# Substitutions at the interface of a nanobody with conoporin

## The starting design

The starting design was a 120-residue nanobody (VHH) modelled against conoporin from Unionidae, where it lay across a tyrosine-rich helix and the surrounding loops. All structures and binding effects described here were computed rather than measured, and they may be mistaken.

Target sequence: MDRPLAFLLGYLVVEAAFHYTLAEMTVAAIVSAAASTVSAGSTLTGTTLSNLMKNDYRVNCGIEVENWTRFILAYPVVKIAAGALSIPPGNILPSKREAMVARKTSDSATGTSGTVSWLIEGQSRRIVVMWSAPYDFNFYSNWLGVGITSRGETFNAQGNSWFYQMYYGSNSRSLGFSRSEYYWESNPVIYQDDLIQLSATMSTGHQAQVKMTVRPINASDLATPIKAILKY

Starting nanobody sequence: DVQLVESGGGLVQAGGSLRLSCAASGFTFRYLADYWGRQAPGKGREWVSFILGDGSYIAYASSVKGRFTISRDNAKNTLYLQMNNLKPEDTALYYCAKVLRDRRRMFTSWGQGTQVTVSS

Structure prediction before any mutation:
Amino acid sequence: MDRPLAFLLGYLVVEAAFHYTLAEMTVAAIVSAAASTVSAGSTLTGTTLSNLMKNDYRVNCGIEVENWTRFILAYPVVKIAAGALSIPPGNILPSKREAMVARKTSDSATGTSGTVSWLIEGQSRRIVVMWSAPYDFNFYSNWLGVGITSRGETFNAQGNSWFYQMYYGSNSRSLGFSRSEYYWESNPVIYQDDLIQLSATMSTGHQAQVKMTVRPINASDLATPIKAILKY
Amino acid sequence: DVQLVESGGGLVQAGGSLRLSCAASGFTFRYLADYWGRQAPGKGREWVSFILGDGSYIAYASSVKGRFTISRDNAKNTLYLQMNNLKPEDTALYYCAKVLRDRRRMFTSWGQGTQVTVSS
Repeated sequence: MDRPLAFLLGYLVVEAAFHYTLAEMTVAAIVSAAASTVSAGSTLTGTTLSNLMKNDYRVNCGIEVENWTRFILAYPVVKIAAGALSIPPGNILPSKREAMVARKTSDSATGTSGTVSWLIEGQSRRIVVMWSAPYDFNFYSNWLGVGITSRGETFNAQGNSWFYQMYYGSNSRSLGFSRSEYYWESNPVIYQDDLIQLSATMSTGHQAQVKMTVRPINASDLATPIKAILKY
Repeated sequence: DVQLVESGGGLVQAGGSLRLSCAASGFTFRYLADYWGRQAPGKGREWVSFILGDGSYIAYASSVKGRFTISRDNAKNTLYLQMNNLKPEDTALYYCAKVLRDRRRMFTSWGQGTQVTVSS
């Protein structure tokens, strides 16, 4: 009695698992493979984002980026609208995690805001991250934006024009993006084009931590160590 | 409530000029910035020109730089867009936007738009 019923239930469970969508399986597998293979780059060797943010400034914004693609995220450009750099960004190699830190200006009631961008090497476009980490939460909130330039738009915008566009404005032909207020929010801000998806979160406090992943749309563009785990 | 009313659109030949106006009225939240956007038929929205509330920063889309000039008359609470050397590609519904803050919440208010049509 028990054996036939247990066998039948096991068979039905296996068949139900086959209804799992291929897209959901692929993303979950990619996330798992990235978790086991993405490693600290030069900015994070022997340390953490939290440790890099340990300074005496009331307002910091640490930005950590994981590169899940086979492309180098190269030639970073920072444009500071408010504050200063504490730890500058570097290139982000495939399967590496890197960080930068911006902080408030010394002796001022002004937080930090700006943009950082990287060229997706060989793909004729830049990724762009916009942050705003205010000094005064009575009047302002943390904001995060993530965007990708149109194909062929490989140079950083003049001055702080991307900060003003991403914080106040809307998409243009040369730059597409999404933004979110991080007052109570924990959901990621997401933007994608035909090549990559950007997904990022920002913490809500004055020690703001931004964590972004750069994931390719096509699995063939995954970093080699990640593809090796997936046997792709 | 903030009300934005655009005017000054119309039909103009290529190479011509128009001056758009955006009159603001109503209940005022903390004012942060203004911009002009446009939407051509069958295309997505595009920002055109931007000015910070204190006038300290002005920007233009590359497609209009050198031809369009944004300005603001604070006494009249009116935003302007001077458009020179107009091209058929400039044909669109032009709308103004005002970026405002209610305590911590930043939001944008939009006008209905004014049509600009540039004939060859």

Residues are numbered sequentially along each chain, without an antibody numbering scheme. The target helix presented Y164, Y167 and Y168, and all three complementarity-determining regions (CDRs) converged on it. Binder residues L32 and A33 of CDR1, F50 and L52 of CDR2, and V99 and M106 of CDR3 surrounded target Y168, while CDR2 also covered target Y164. To one side, binder R30, R101 and R104 hydrogen-bonded to the aromatic target loop running from F137 to S141. In the framework, binder W47 rested against target Q165, and binder E46 formed a salt bridge with target R173, although the like charges of binder R38 and K43 lay nearby.

In each round, a script introduced substitutions into the best design so far, termed the baseline, and the variant was compared with it.

## CDR1 and CDR2 along the target helix

Round 1 tested Y35L/I58T. Modelling suggested that, upon these substitutions, the binder lost affinity for the target. Binder Y35 in CDR1 had rested against target G169, just beyond the helix, whereas I58 in CDR2 had no persistent target contact. The variant could not be placed reliably, so its new contacts were unknown, and the starting design remained the baseline.

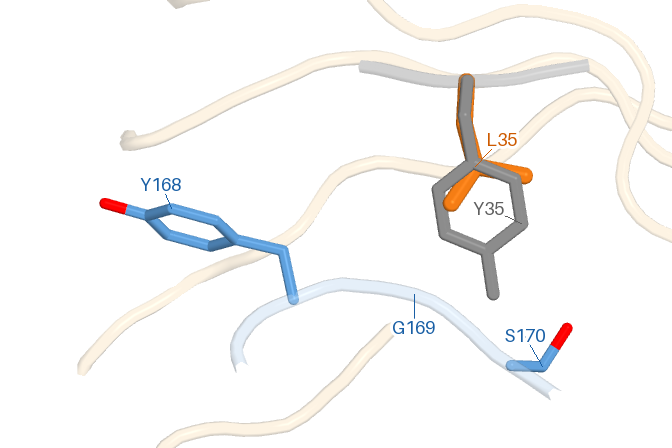
Y35L near target Y168, G169 and S170, with the variant overlaid on the earlier pose, the old side chain in gray, the new one in orange and target residues in blue. In every panel, a dashed line is a polar contact in that particular model; only those that persist from model to model count as bonds in the text.

In round 2, once Y35L alone was in the sequence, affinity was predicted to be lower. Exchanging the aromatic ring beside target G169 for a smaller, branched side chain was therefore unfavorable in this background even without I58T. No dependable pose emerged to show why, and the substitution was not kept.

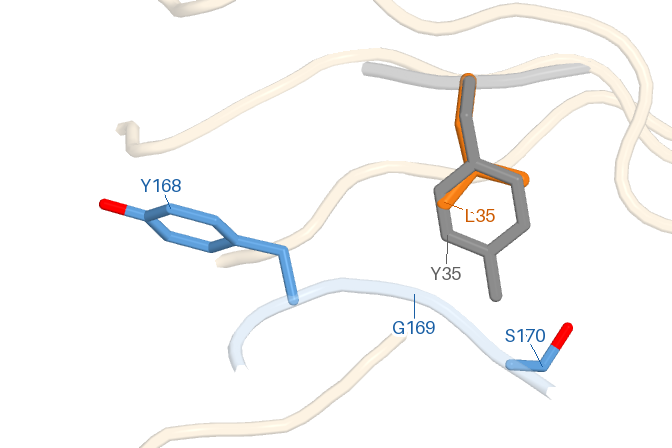
Y35L overlaid on the earlier pose, beside target Y168, G169 and S170.

Round 3 tested Y35L/F50V, which, according to the model, likely diminished binding. Binder F50 had lain against target Y164 and Y168, so this pair removed aromatic rings both from the helix face and from beside target G169. Poorer packing was a possible cause, but the variant's placement was too uncertain to confirm it. The baseline was unchanged.

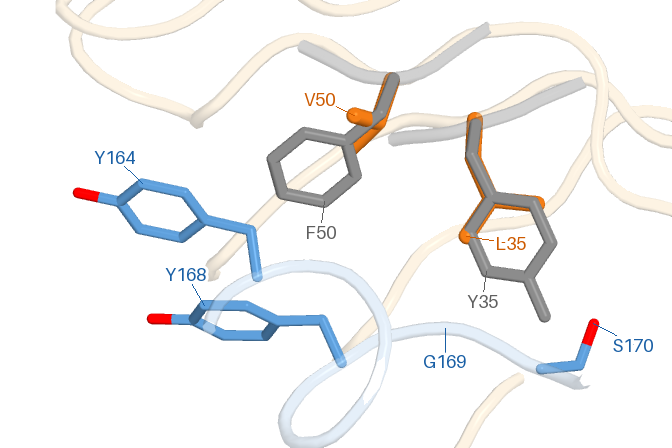
Y35L/F50V overlaid on the earlier pose, with target Y164, Y168, G169 and S170.

In round 4, L32E/D102E appeared to improve predicted binding greatly. Binder L32 had offered only nonpolar contact to target Y168, whereas E32 both packed against that tyrosine and hydrogen-bonded to it. Glutamate suits such a site because its methylene groups can lie against a ring while its carboxylate accepts a hydrogen bond. Binder position 102 in CDR3 had no lasting target contact before or after, and binder R101 lost its bond to the backbone of target F139. The contacts pointed to E32 as the likelier contributor, although the substitutions were not separated. Both entered the baseline.

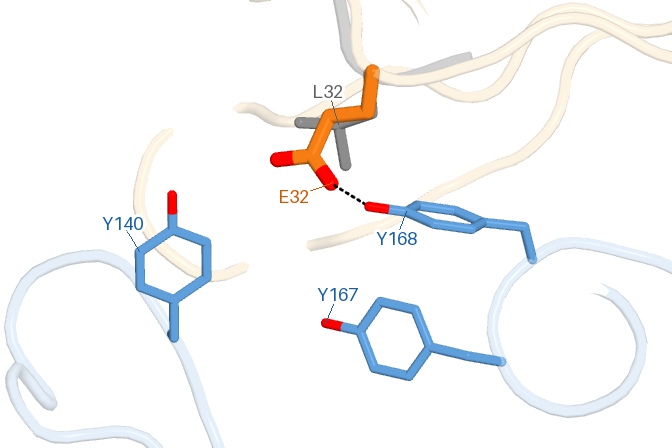
L32E with target Y140, Y167 and Y168.

Round 5 introduced F50V/I58T, and modelling suggested that the binder gained affinity. Where F50 had pressed against target Y164 and Y168, V50 only grazed Y164. Binder position 58 still had no regular partner on the target, and binder Y57 ceased to pack against target S161. These reduced contacts did not explain the gain, and neither substitution could be credited alone. Both were carried forward alongside L32E/D102E.

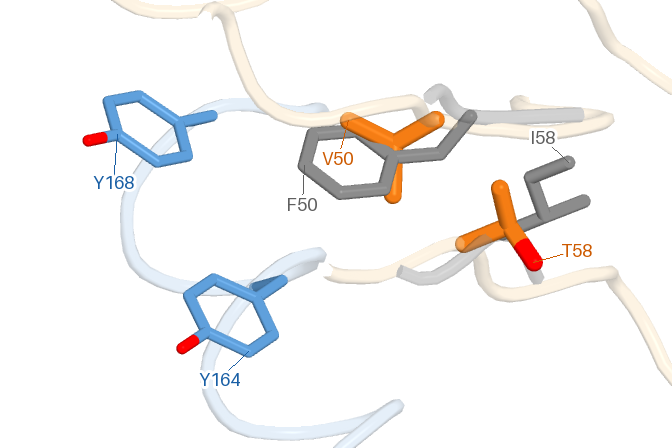
F50V/I58T with target Y164 and Y168.

## Arginines facing the aromatic loop

In round 6, with R30T in the sequence, affinity was expected to be lower. In the current baseline, binder R30 lay against target F139 and hydrogen-bonded to its backbone, whereas T30 maintained no target contact. Threonine was probably too short to span the distance from CDR1 to this loop, and arginine was retained.

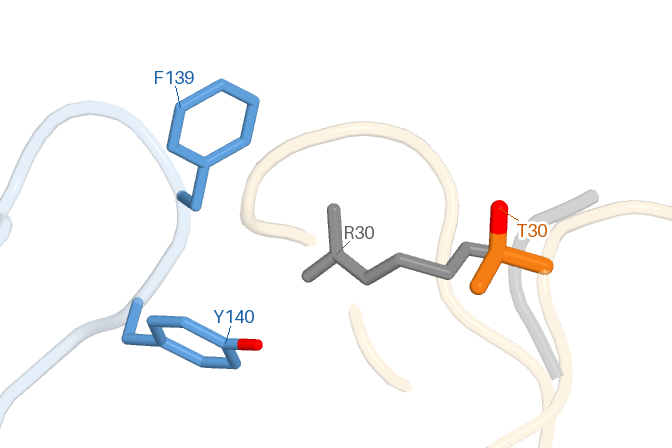
R30T with target F139 and Y140.

Round 7 tested R103K, which, judging from the model, likely had little or no effect on binding. Binder R103 in CDR3 only brushed target F139, and K103 made similarly marginal contact with target N138 and F139. An exchange that preserved charge at the edge of the interface plausibly disturbed little. It was not adopted.

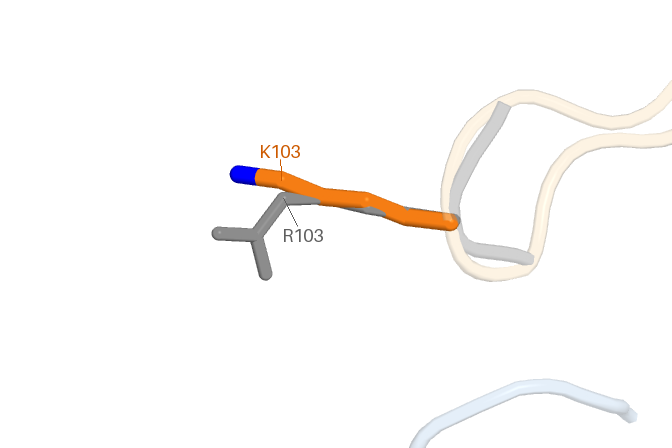
R103K, with no target residue near enough to be drawn.

In round 8, R104L appeared to impair predicted binding severely. Unlike its neighbour, binder R104 was closely engaged, packing against target F137 and Y183 and donating a hydrogen bond to the F137 backbone. The leucine side chain lacks both that donor capacity and the flat guanidinium group that suits aromatic surfaces. These losses may have accounted for the result, although the variant had no reliable pose. It was discarded.

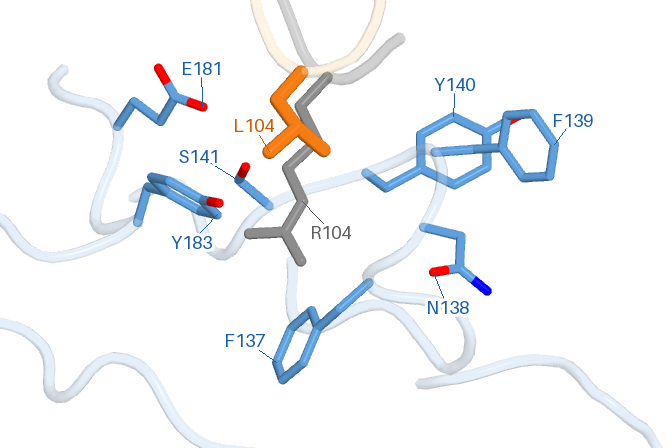
R104L overlaid on the earlier pose, with target F137 to S141, E181 and Y183.

## The helix face and its margins

Round 9 combined Y57R/V99G, upon which modelling suggested a large loss of affinity. Binder Y57 in CDR2 had hydrogen-bonded to the backbone of target N160 and S161 while resting on N160 and Y164, and binder V99 had contacted target Y168. Glycine removes a side chain and loosens the backbone, so the pair may have weakened the hold on both tyrosines. The new contacts could not be determined, and the baseline stood.

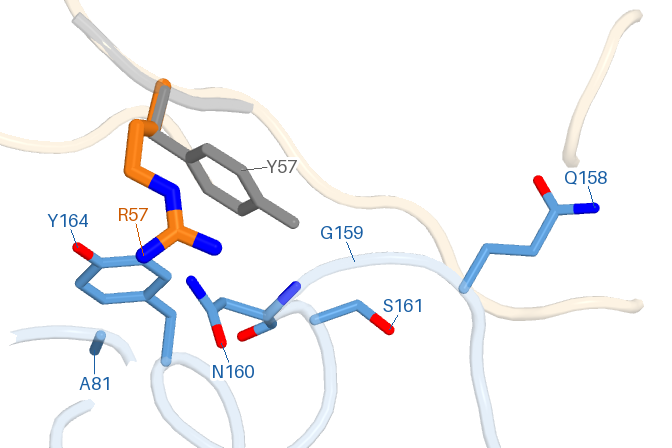
Y57R overlaid on the earlier pose, with target A81, Q158 to S161 and Y164.

In round 10, once L52V/R101K was present, computed affinity was much lower. Binder L52 had touched both target Y164 and Y168, but the shorter valine reached only Y164. Binder K101 preserved the packing against target Y140, yet bonded to the backbone of target F139 in place of arginine's partner, Y167. Elsewhere, binder R30 gained a hydrogen bond to target Y140, and binder R104 lost its packing on target F137. New bonds to the loop apparently did not compensate for the lost contacts, notably those on the helix. Neither substitution was kept.

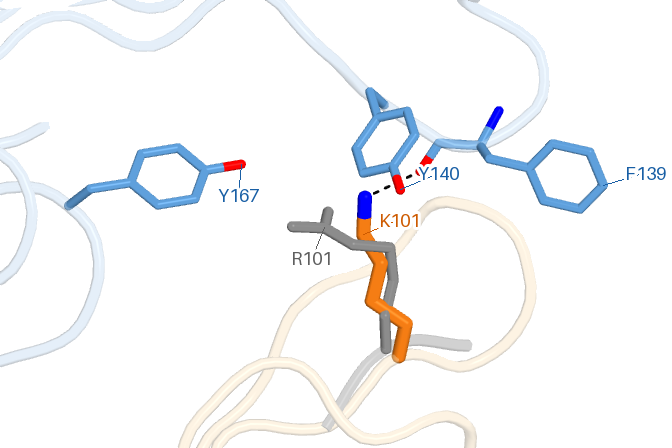
R101K with target F139, Y140 and Y167.

Round 11 tested A33V/Y57R, which the model indicated likely diminished binding. Binder position 33 contacted target Y168 as either alanine or valine. Binder R57 hydrogen-bonded to target Y164, but reproduced neither the tyrosine's packing nor its bonds to the backbone of target N160 and S161. Binder V50 gained contact with target Y164 as binder L52 lost contact with Y168. Either the missing ring at 57 or the added bulk at 33 could have been responsible, and the pair was set aside.

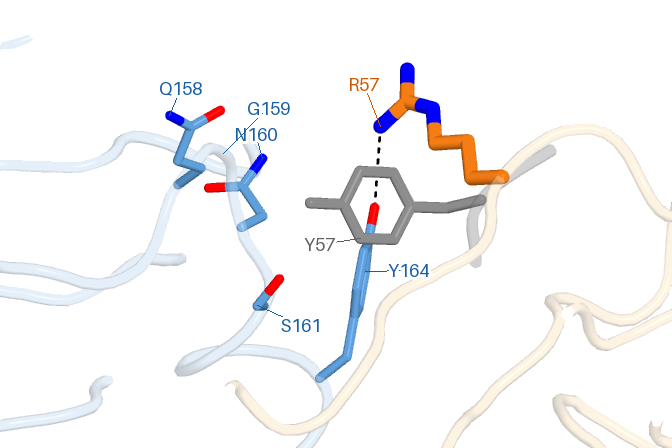
Y57R with target Q158 to S161 and Y164.

## Contacts spanning the loop and the helix

In round 12, R30F/A59Q appeared to impair modelled binding markedly. Binder F30 kept none of the arginine's contact with target F139, despite the aromatic character of that loop. In CDR2, Q59 lay against target S161 as alanine had, but nearby binder Y57 lost both its hydrogen bond and its packing with target N160. The larger glutamine may have displaced Y57, compounding the loss at position 30. The baseline was retained.

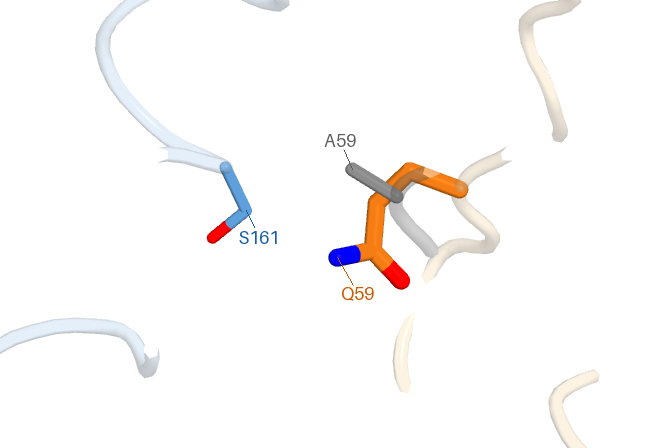
A59Q with target S161.

Round 13 introduced R30I/M106R, and modelling suggested that the binder lost substantial affinity. Binder I30 gave up the contact with target F139. Binder M106 had fitted among target W143, Y167 and Y168; R106 still touched W143 and Y167 and bonded to the Y167 backbone, but it left Y168 and brought a positive charge close to target R179. Binder R101 also lost its bond to target Y167. This aromatic site probably suited a neutral, flexible side chain better, although the effect could not be separated from that of R30I. The variant was rejected.

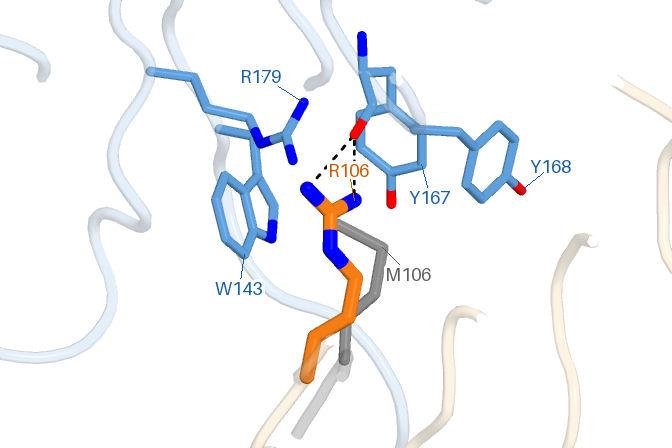
M106R with target W143, Y167, Y168 and R179.

In round 14, with R30I/E32L in place, affinity was predicted to be far lower. The pair removed the binder side chains that had hydrogen-bonded to the target F139 backbone and to target Y168, returning position 32 to its original leucine. No trustworthy pose was obtained, but the result was consistent with a need for polar groups at these CDR1 positions. R30 and E32 stayed in the baseline.

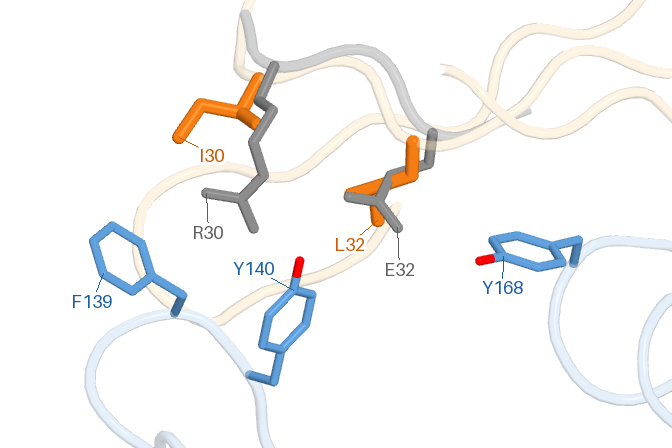
R30I/E32L with target F139, Y140 and Y168.

Round 15 tested A59N/R104Y, which, by the model's account, likely weakened binding greatly. Asparagine added bulk where binder A59 met target S161, and tyrosine replaced the arginine lying against target F137 and Y183. A rigid, neutral ring may have been unable to reproduce arginine's bond to the F137 backbone, though the variant's position on the target was unresolved. Neither change was carried forward.

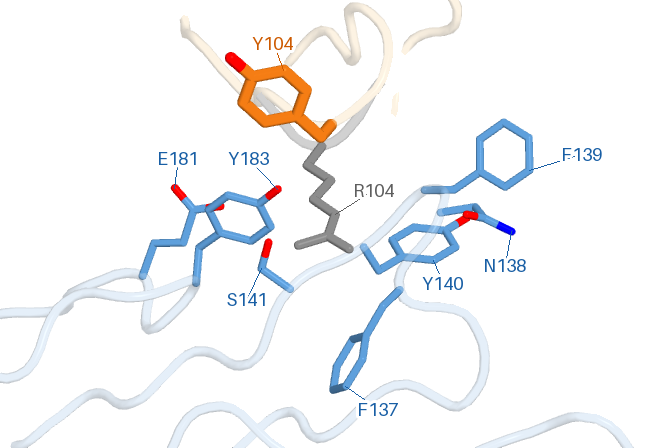
R104Y overlaid on the earlier pose, with target F137 to S141, E181 and Y183.

In round 16, Y57W/R104V appeared to reduce predicted binding sharply. Tryptophan enlarged the ring and removed the hydroxyl of binder Y57, which had engaged target N160, S161 and Y164. Valine offered neither the reach nor the polar end with which binder R104 had met target F137. As with the other replacements of R104, the complex could not be modelled with confidence, suggesting loss of the arginine as a shared cause. The baseline was unchanged.

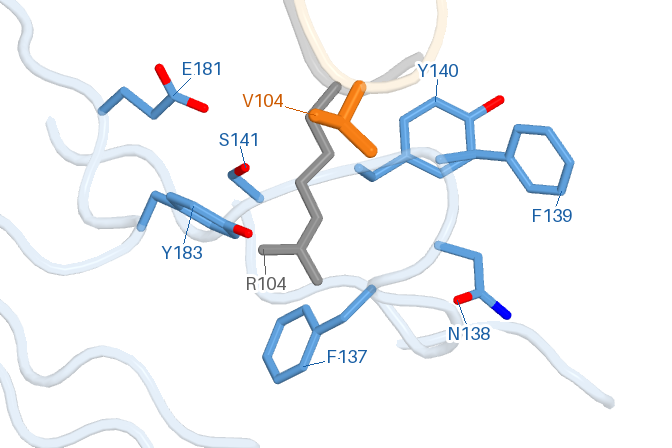
R104V overlaid on the earlier pose, with target F137 to S141, E181 and Y183.

## CDR1 beside target G169

Round 17 applied Y35L to the current baseline, and modelling suggested that the binder gained considerably in affinity. Whereas binder Y35 had contacted only target G169, L35 packed against both Y168 and G169, and binder R30 gained a hydrogen bond to target Y140. The same substitution had been unfavorable in the starting design, whether alone or with either I58T or F50V. The accumulated changes may have reshaped the surface around target Y168 so that leucine could fit against it, although which of them mattered was not established. Y35L was kept.

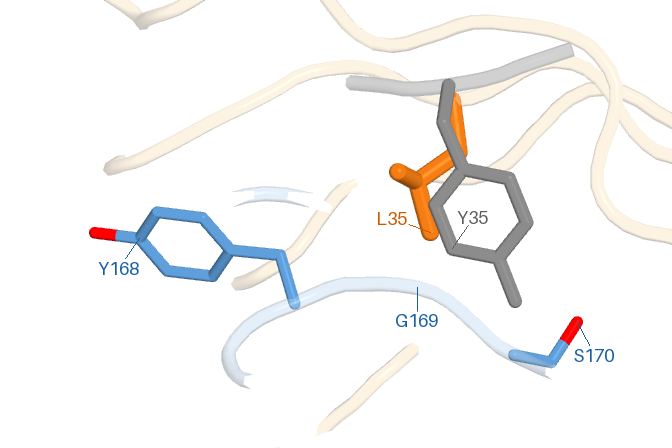
Y35L with target Y168, G169 and S170.

## The interface as a whole

The best design overall carried L32E/Y35L/F50V/I58T/D102E. It had a confidently modelled interface and was predicted to bind far better than the starting nanobody.

Final nanobody sequence: DVQLVESGGGLVQAGGSLRLSCAASGFTFRYEADLWGRQAPGKGREWVSVILGDGSYTAYASSVKGRFTISRDNAKNTLYLQMNNLKPEDTALYYCAKVLRERRRMFTSWGQGTQVTVSS

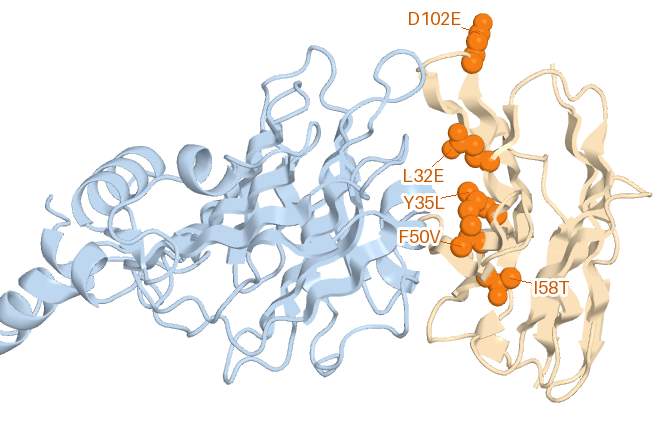
The whole final complex, with the target in pale blue, the binder in pale orange and the side chains that differ from the start as orange spheres.

The predictions favored a binder that enclosed target Y168 with small or aliphatic side chains (A33, L35, L52, V99 and M106) and supplied a hydrogen-bond acceptor through E32. They favored tyrosine at binder position 57, covering target Y164 while bonding to the adjacent backbone, with a small residue beside it at 59. Toward the aromatic loop and target Y167, they favored the reach and hydrogen-bond donors of arginine at binder positions 30, 101 and 104, with single substitutions supporting this directly at 30 and 104. Binder position 103 tolerated lysine, and the framework contacts of E46 and W47 persisted but were never varied.

The predictions disfavored short or hydrophobic replacements for binder R30 and R104. On the weaker evidence of paired substitutions, they also disfavored trimming binder L52 or V99, replacing Y57 or R101, and placing a positive charge at 106 near target R179. Greater bulk against the helix was not always preferred: the best design had aliphatic residues in place of aromatic rings at binder positions 35 and 50, and leucine at 35 was favored only after other positions had changed.